# Side-chain swaps in a nanobody against ribosomal protein uL22

The target is bacterial large ribosomal subunit protein uL22: MLSVARARFLRITPRKLRVVADLVRGRTVAQAIVILDHTPKHGSAVLKKILKSAQTSAQIKDPAAKPEELRIATLTVDGGPVLKRWMPRAHGRATPIIKRTAHAVVELEKESAPEPKARIAK

The starting nanobody, numbered sequentially along its chain: QVQLVESGGGLVQAGGSLRLSCAASRSNFVLYDMGWYRQAPGKQRELVADIRHSGRTNYADSVKGRFTIARDNAKNTAYLQMNSLKPEDTAVYYCNADPLARGKEELWGQGTQVTVSS

In silico complex, binder last:
Amino acid sequence: MLSVARARFLRITPRKLRVVADLVRGRTVAQAIVILDHTPKHGSAVLKKILKSAQTSAQIKDPAAKPEELRIATLTVDGGPVLKRWMPRAHGRATPIIKRTAHAVVELEKESAPEPKARIAK
Amino acid sequence: QVQLVESGGGLVQAGGSLRLSCAASRSNFVLYDMGWYRQAPGKQRELVADIRHSGRTNYADSVKGRFTIARDNAKNTAYLQMNSLKPEDTAVYYCNADPLARGKEELWGQGTQVTVSS
């Protein structure tokens, strides 16, 4: 493990964040950024920010590390605390709103070898 | 879903050249690693060349120095320039698109026949 980035109290539901996390788990940071740039969901921007933070931490430890050499070894999404808000309504009333939050952990490691394309196919 | 359409195959004499094209039907071409496979009669389908979304290329030893793979993301097309063709290059050539994202299926073209006469 070369670096870790933790993001807590993310203003997105765990389900929504997991949708984009599943697309990029196990990919390199370079691949993940391309995927997220072409996935028009709120979770894509959230996750890309976390990945860039993890990449920066990895490059501090190994300045020669390139995004194509950094593999997402761990990407976990957990539920965070529920936040309650009040939406103002007419006649002095307010409606309670429940906002779910998420926590994410990204661990990067230096890829020892690129994954080769299959030499023999079906 | 993206469809792949191959073109450029045909009959050519040994020493000749052909350029294969693989056009993708949709604009998300950049999300794929592209490759060319070939299958000769009685043999398994084998990798000839691939080009990653990054532009990084890889070639089978049997074609290094003779074949060049390229991609044009603006035209959603991958190319295989085949020079110094040999009779052993005779095969059906298939375009392959391997998605970057997890949970998506790879795509195959219909194949184009390349025949190299001696």
């Amino acid at each position: 493990m070369l670096s870790v980035a933790r993001a807590r109290f993310l203003r997105i539901t765990p389900r929504k964040l997991r949708v984009v996390a599943d697309l990029v788990r196990g990919r390199t940071v370079a691949q993940a950024i391309v995927i997220l740039d072409h996935t028009p969901k709120h979770g894509s921007a959230v996750l890309k920010k976390i990945l860039k933070s993890a990449q920066t931490s990895a490059q501090i430890k190994d300045p020669a590390a390139k995004p194509e050499e950094l593999r997402i070894a761990t990407l976990t999404v957990d539920g965070g605390p529920v936040l309650k808000r009040w939406m103002p309504r007419a006649h002095g009333r307010a409606t309670p709103i429940i906002k779910r939050t998420a926590h994410a952990v990204v661990e990067l490691e230096k890829e020892s070898a690129p994954e080769p394309k299959a030499r023999i196919a079906k | 879903q993206v469809q792949l359409v191959e073109s450029g195959g045909g009959l050519v004499q040994a020493g000749g050249s052909l350029r294969l094209s693989c056009a993708a039907s949709r604009s998300n071409f950049v999300l794929y690693d592209m490759g060319w496979y070939r299958q000769a009669p009685g043999k398994q389908r084998e990798l000839v060349a691939d080009i990653r979304h990054s532009g990084r290329t890889n070639y089978a030893d049997s074609v290094k120095g003779r074949f060049t793979i390229a991609r044009d993301n603006a035209k959603n097309t991958a190319y295989l320039q085949m020079n110094s063709l040999k009779p052993e290059d005779t095969a059906v050539y298939y375009c392959n698109a391997d998605p970057l994202a997890r949970g998506k299926e790879e795509l195959w073209g219909q194949g184009t026949q390349v025949t190299v006469s001696s």

All structures and binding outcomes here are computed predictions, not assay results.

## H53F/A101P

Might H53F/A101P be expected to bind more poorly than the starting design, the initial reference? No; binding should be similar. In CDR2, F53 extends histidine's contact with target Q31 to A30 and V34. In CDR3, however, P101 gives up alanine's packing against target L23 and I35. The effects may cancel.

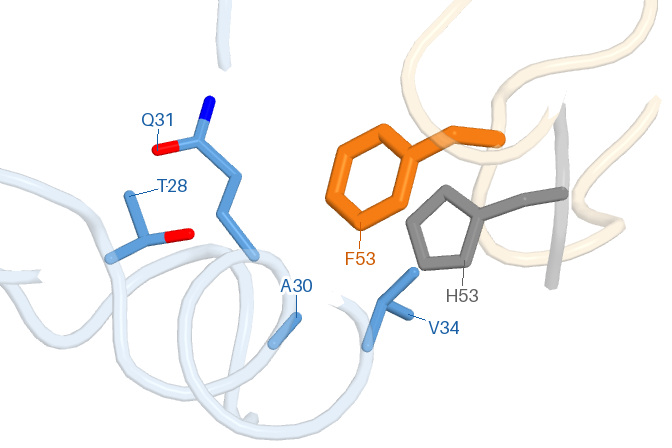
H53F beside target A30, Q31 and V34, with the old side chain gray, the new one orange and target residues blue. Only one of the repeated predictions is pictured each time, with dashes for its possible hydrogen bonds; the description keeps to bonds found in a majority of the models.

## H53F/L100I/K104L

Is predicted binding better after H53F/L100I/K104L, or not? Far better, and this candidate becomes the reference. F53 again covers target A30, Q31 and V34. In CDR3, I100 keeps leucine's backbone hydrogen bond to target R27 and its packing on V34 and I35, and adds Q31. Neither residue at binder 104 makes steady contact. Fuller coverage of the helix plausibly helps, though no swap is isolated.

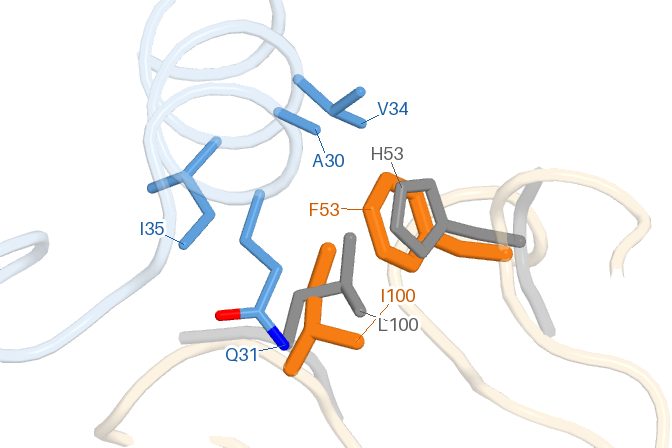
L100I and H53F beside target A30, Q31, V34 and I35.

## D98G

How does D98G affect the computed favourability of binding? It goes down. Glycine removes CDR3's salt bridge to target K117, the pose shifts, and binder D33 loses its bridge to the same lysine. The acidic side chain appears to anchor this target loop.

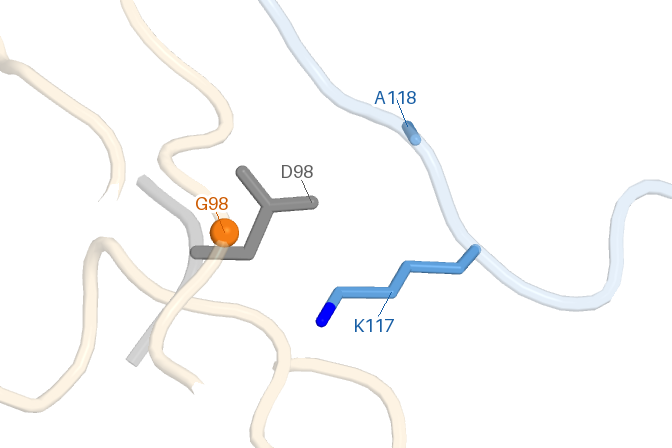
D98G beside target K117 and A118.

## F53Y/R56M/I100L

Would F53Y/R56M/I100L be a predicted gain or loss for binding? A loss. Y53 trades contact with target A30 for a hydrogen bond to the Q31 backbone, and CDR2's M56 touches target P114 as arginine does. L100 keeps its packing on target I35 but loses Q31 and V34, the likeliest cost.

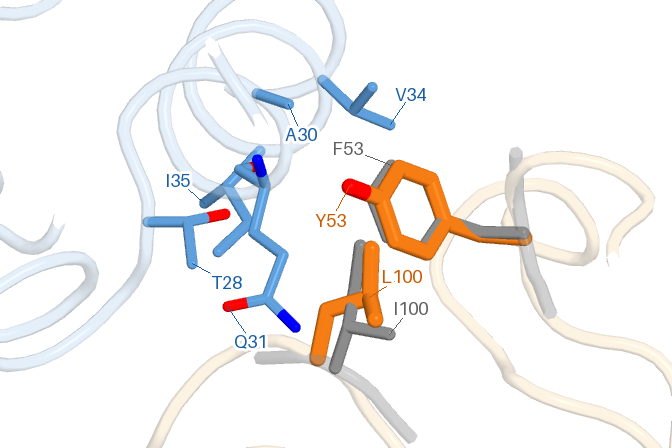
I100L and F53Y beside target A30, Q31, V34 and I35.

## F53Y/L104K

Might F53Y/L104K be expected to bind more poorly? No; it should bind better, and it becomes the reference. The tyrosine hydroxyl can reach target Q31's backbone while the ring stays against Q31 and V34. Restored K104 only grazes target L23. Elsewhere, binder N96 regains a hydrogen bond to target K117 as binder D33 loses its salt bridge.

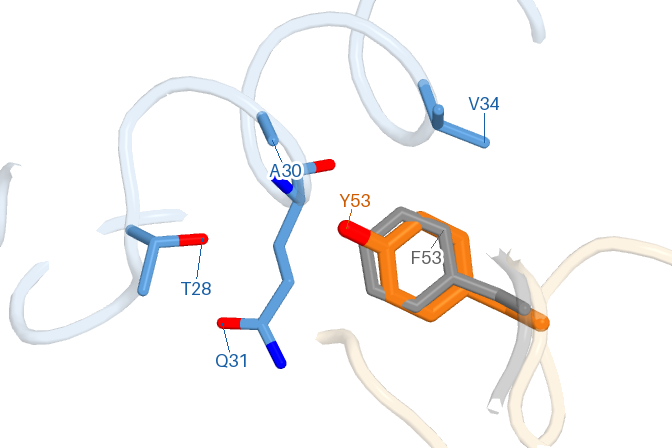
F53Y beside target A30, Q31 and V34.

## Y53F

Is modelled binding better after Y53F, or not? No, it is worse. Phenylalanine recovers contact with target A30 but cannot hydrogen-bond to Q31. This single swap isolates the hydroxyl, which seems worth more than the extra packing.

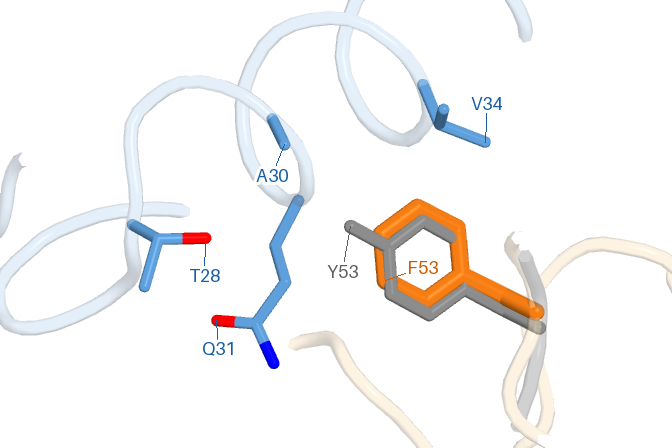
Y53F beside target A30, Q31 and V34.

## R56M

What does R56M do to the predicted favourability of binding? It is essentially unaffected. Arginine only brushes target P114 and methionine has no lasting contact, so little seems at stake.

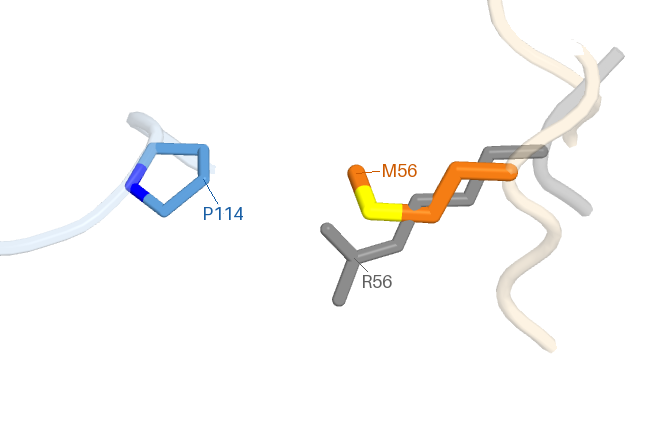
R56M beside target P114.

## L31Y/Y53H

Would L31Y/Y53H be a gain or a loss in predicted affinity? A large loss, with no reliable pose. In the reference, CDR1's L31 nestles against target V34, I35 and H38, and Y53 hydrogen-bonds to target Q31. Both are disturbed, but the starting design accommodates H53, so suspicion falls mainly on the bulky Y31.

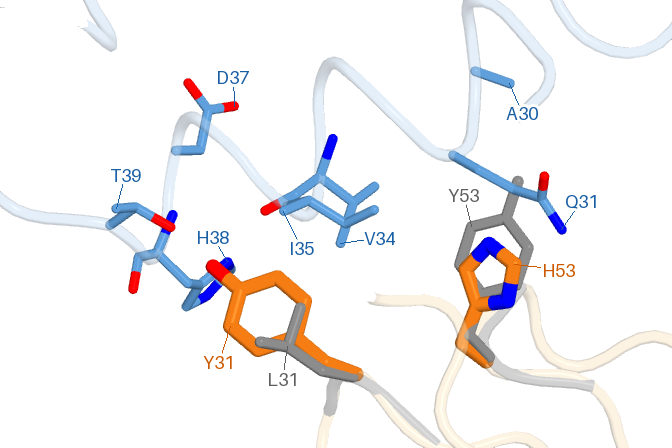
Y53H and L31Y, laid onto the reference pose, beside target Q31, V34, I35 and H38.

## L31W/Y53W/I100Q

Might L31W/Y53W/I100Q be expected to bind more poorly? Yes, far more poorly, and its placement is uncertain. All three original side chains lie against target V34. Two tryptophans may crowd this patch, while glutamine puts a polar amide where isoleucine offers nonpolar packing. Their effects cannot be separated.

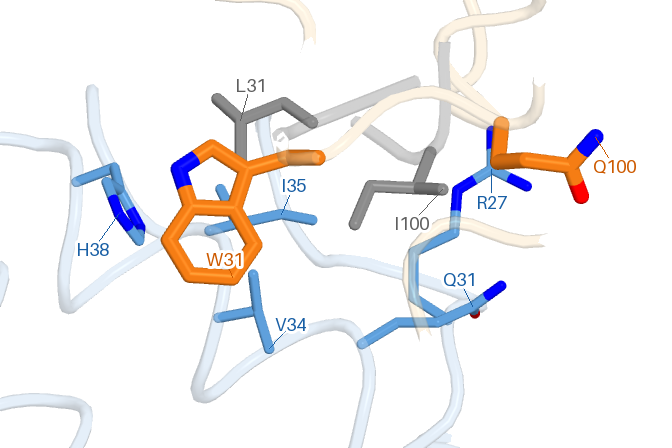
I100Q and L31W, laid onto the reference pose, beside target Q31, V34, I35 and H38.

## Y53R

Is predicted binding better after Y53R, or not? It is far worse, and no dependable pose emerges. Arginine can donate hydrogen bonds, but a flexible, charged chain is probably a poor substitute for a ring lying against target Q31 and V34.

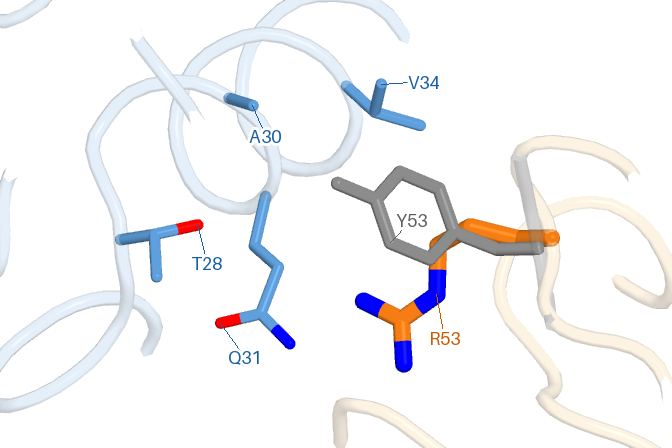
Y53R, laid onto the reference pose, beside target A30, Q31 and V34.

## Y53L

How does Y53L affect the computed favourability of binding? It drops sharply, leaving the docking uncertain. Leucine is hydrophobic but lacks both the flat ring and the hydroxyl that reaches target Q31. Phenylalanine's milder penalty suggests that ring shape matters in itself.

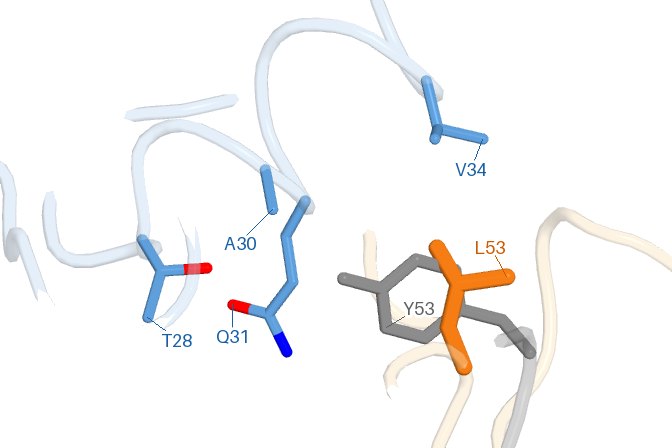
Y53L beside target A30, Q31 and V34.

## Y53S/D98L

Would Y53S/D98L be a predicted gain or loss? A large loss, without a trustworthy pose. Serine keeps a hydroxyl but is probably too short to replace tyrosine against target Q31 and V34, and leucine cannot form D98's salt bridge with target K117. Either swap could be responsible.

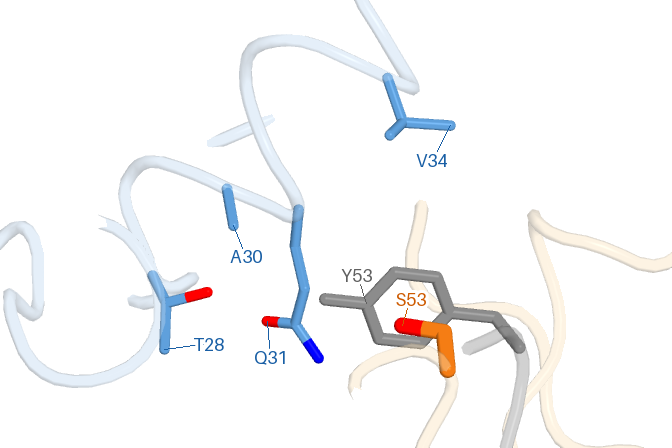
Y53S beside target A30, Q31 and V34.

## L31Y

Might L31Y be expected to bind more poorly? Yes, much more poorly, with no settled pose. Even with Y53 intact, this swap suffices for a steep decline. The space beside target V34, I35 and H38 seems to suit leucine but not a long, rigid ring.

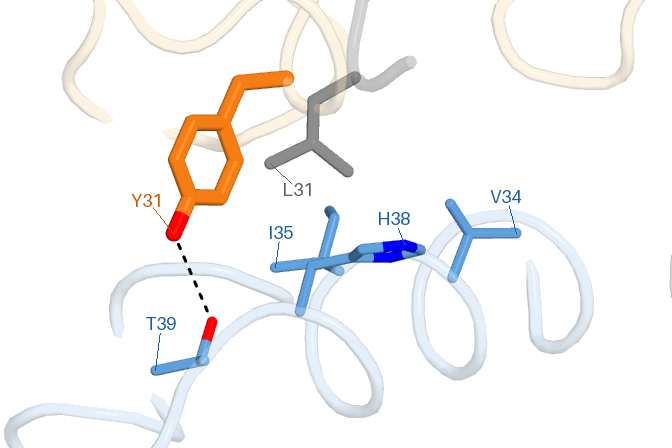
L31Y beside target V34, I35 and H38.

## N96Y/R102Y

Is modelled binding better after N96Y/R102Y, or not? No, it is far worse, and the complex cannot be placed reliably. In the reference's CDR3, N96 hydrogen-bonds to target K117, while R102 hydrogen-bonds to the backbone of target D22 and L23 and lies against L23 and R25. Tyrosine would remove the like-charge pairing with R25, but a ring may fit badly at either position.

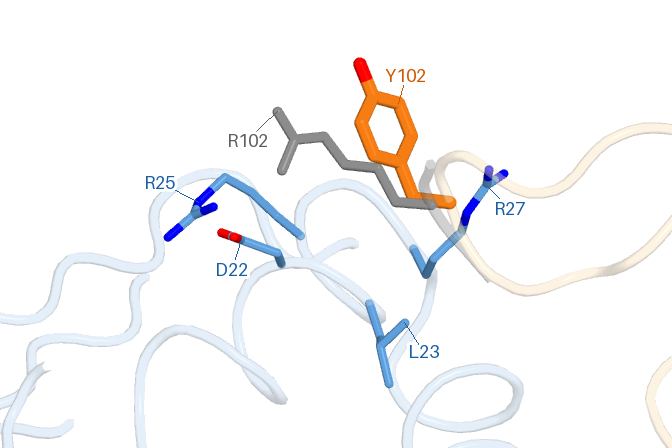
R102Y beside target D22, L23, R25 and R27.

## V30A/I100F

How does V30A/I100F affect the predicted favourability of binding? It goes down. In CDR1, the smaller alanine reduces valine's packing on target H38 to a graze. F100 keeps isoleucine's partners, but nearby binder R102 loses its packing and backbone hydrogen bond with target L23. Either loosened contact could explain the decline.

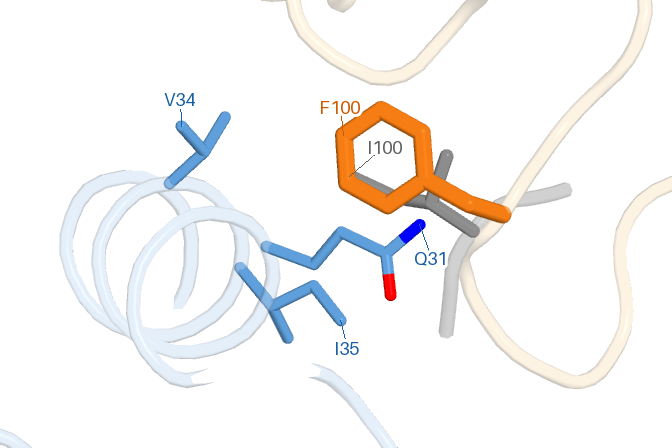
I100F beside target Q31, V34 and I35.

## G35V

Would G35V be a gain or a loss for predicted binding? A gain, making this candidate the reference. Glycine at this CDR1 position has no steady contact, whereas valine packs against target K117. Binder D33 also regains its salt bridge to that lysine, though binder N96 loses its hydrogen bond. Valine plausibly fills a gap along the lysine's hydrocarbon stem.

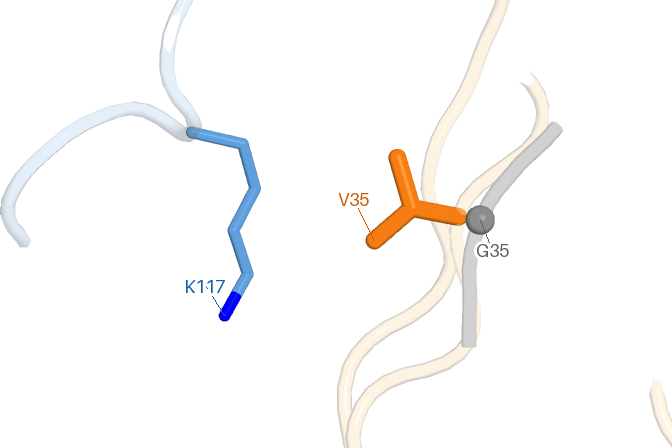
G35V beside target K117.

## L31F/I100V

Might L31F/I100V be expected to bind more poorly? Yes, far more poorly, with no credible pose. Both original residues pack on target V34 and I35. Valine shortens one contact, and phenylalanine may crowd the other. That would fit the other aromatics tried at binder 31, though neither swap is tested alone.

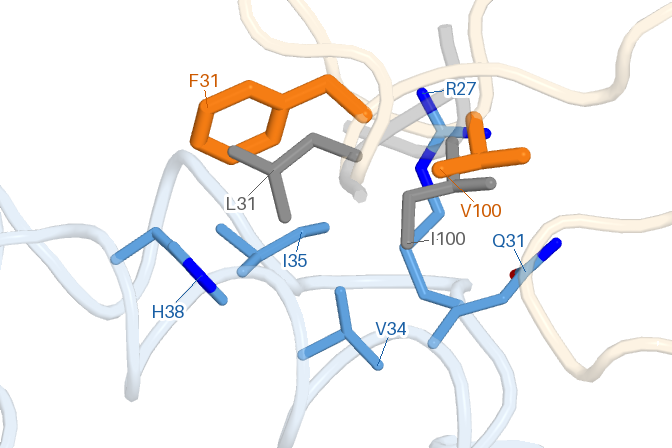
I100V and L31F beside target Q31, V34, I35 and H38.

## R56M

Is predicted binding better after R56M on the V35 reference, or not? Not better; it is about the same. Methionine now packs on target P114, which arginine only skims, but this peripheral contact brings no evident benefit.

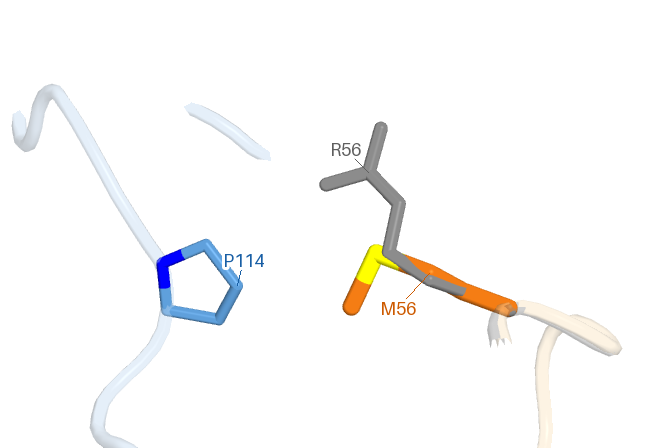
R56M beside target P114.

## What uL22 wants from a binder

The best design carries G35V/H53Y/L100I and is predicted to bind far better than the start, with a confidently modelled interface: QVQLVESGGGLVQAGGSLRLSCAASRSNFVLYDMVWYRQAPGKQRELVADIRYSGRTNYADSVKGRFTIARDNAKNTAYLQMNSLKPEDTAVYYCNADPIARGKEELWGQGTQVTVSS

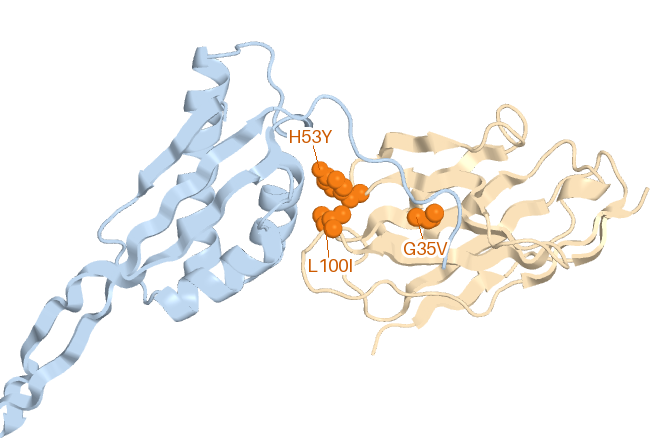
The final complex, with the target pale blue, the binder pale orange and side chains that differ from the start as orange spheres.

On the target helix bearing Q31, V34, I35 and H38, the predictions favor closely fitted packing from binder V30, L31, Y53 and I100. Position 53 wants an aromatic ring, best with tyrosine's hydroxyl for the target backbone. Leucine suits 31 and isoleucine suits 100, although alternatives at 100 appear only alongside other swaps.

Around target K117, the predictions favor acidic partners at binder 33 and 98 and a small branched hydrophobe at 35. Binder R102 holds the region around target L23. Framework residues Y37, Q44, R45, L47 and W108, never varied, grip the target's tail from A118 to A121, partly through backbone hydrogen bonds.

The modelled outcomes argue against aromatics at binder 31, nonaromatic residues at 53, removing the charge at 98, and placing tyrosines at both 96 and 102. Swapping arginine for methionine at 56 makes little predicted difference.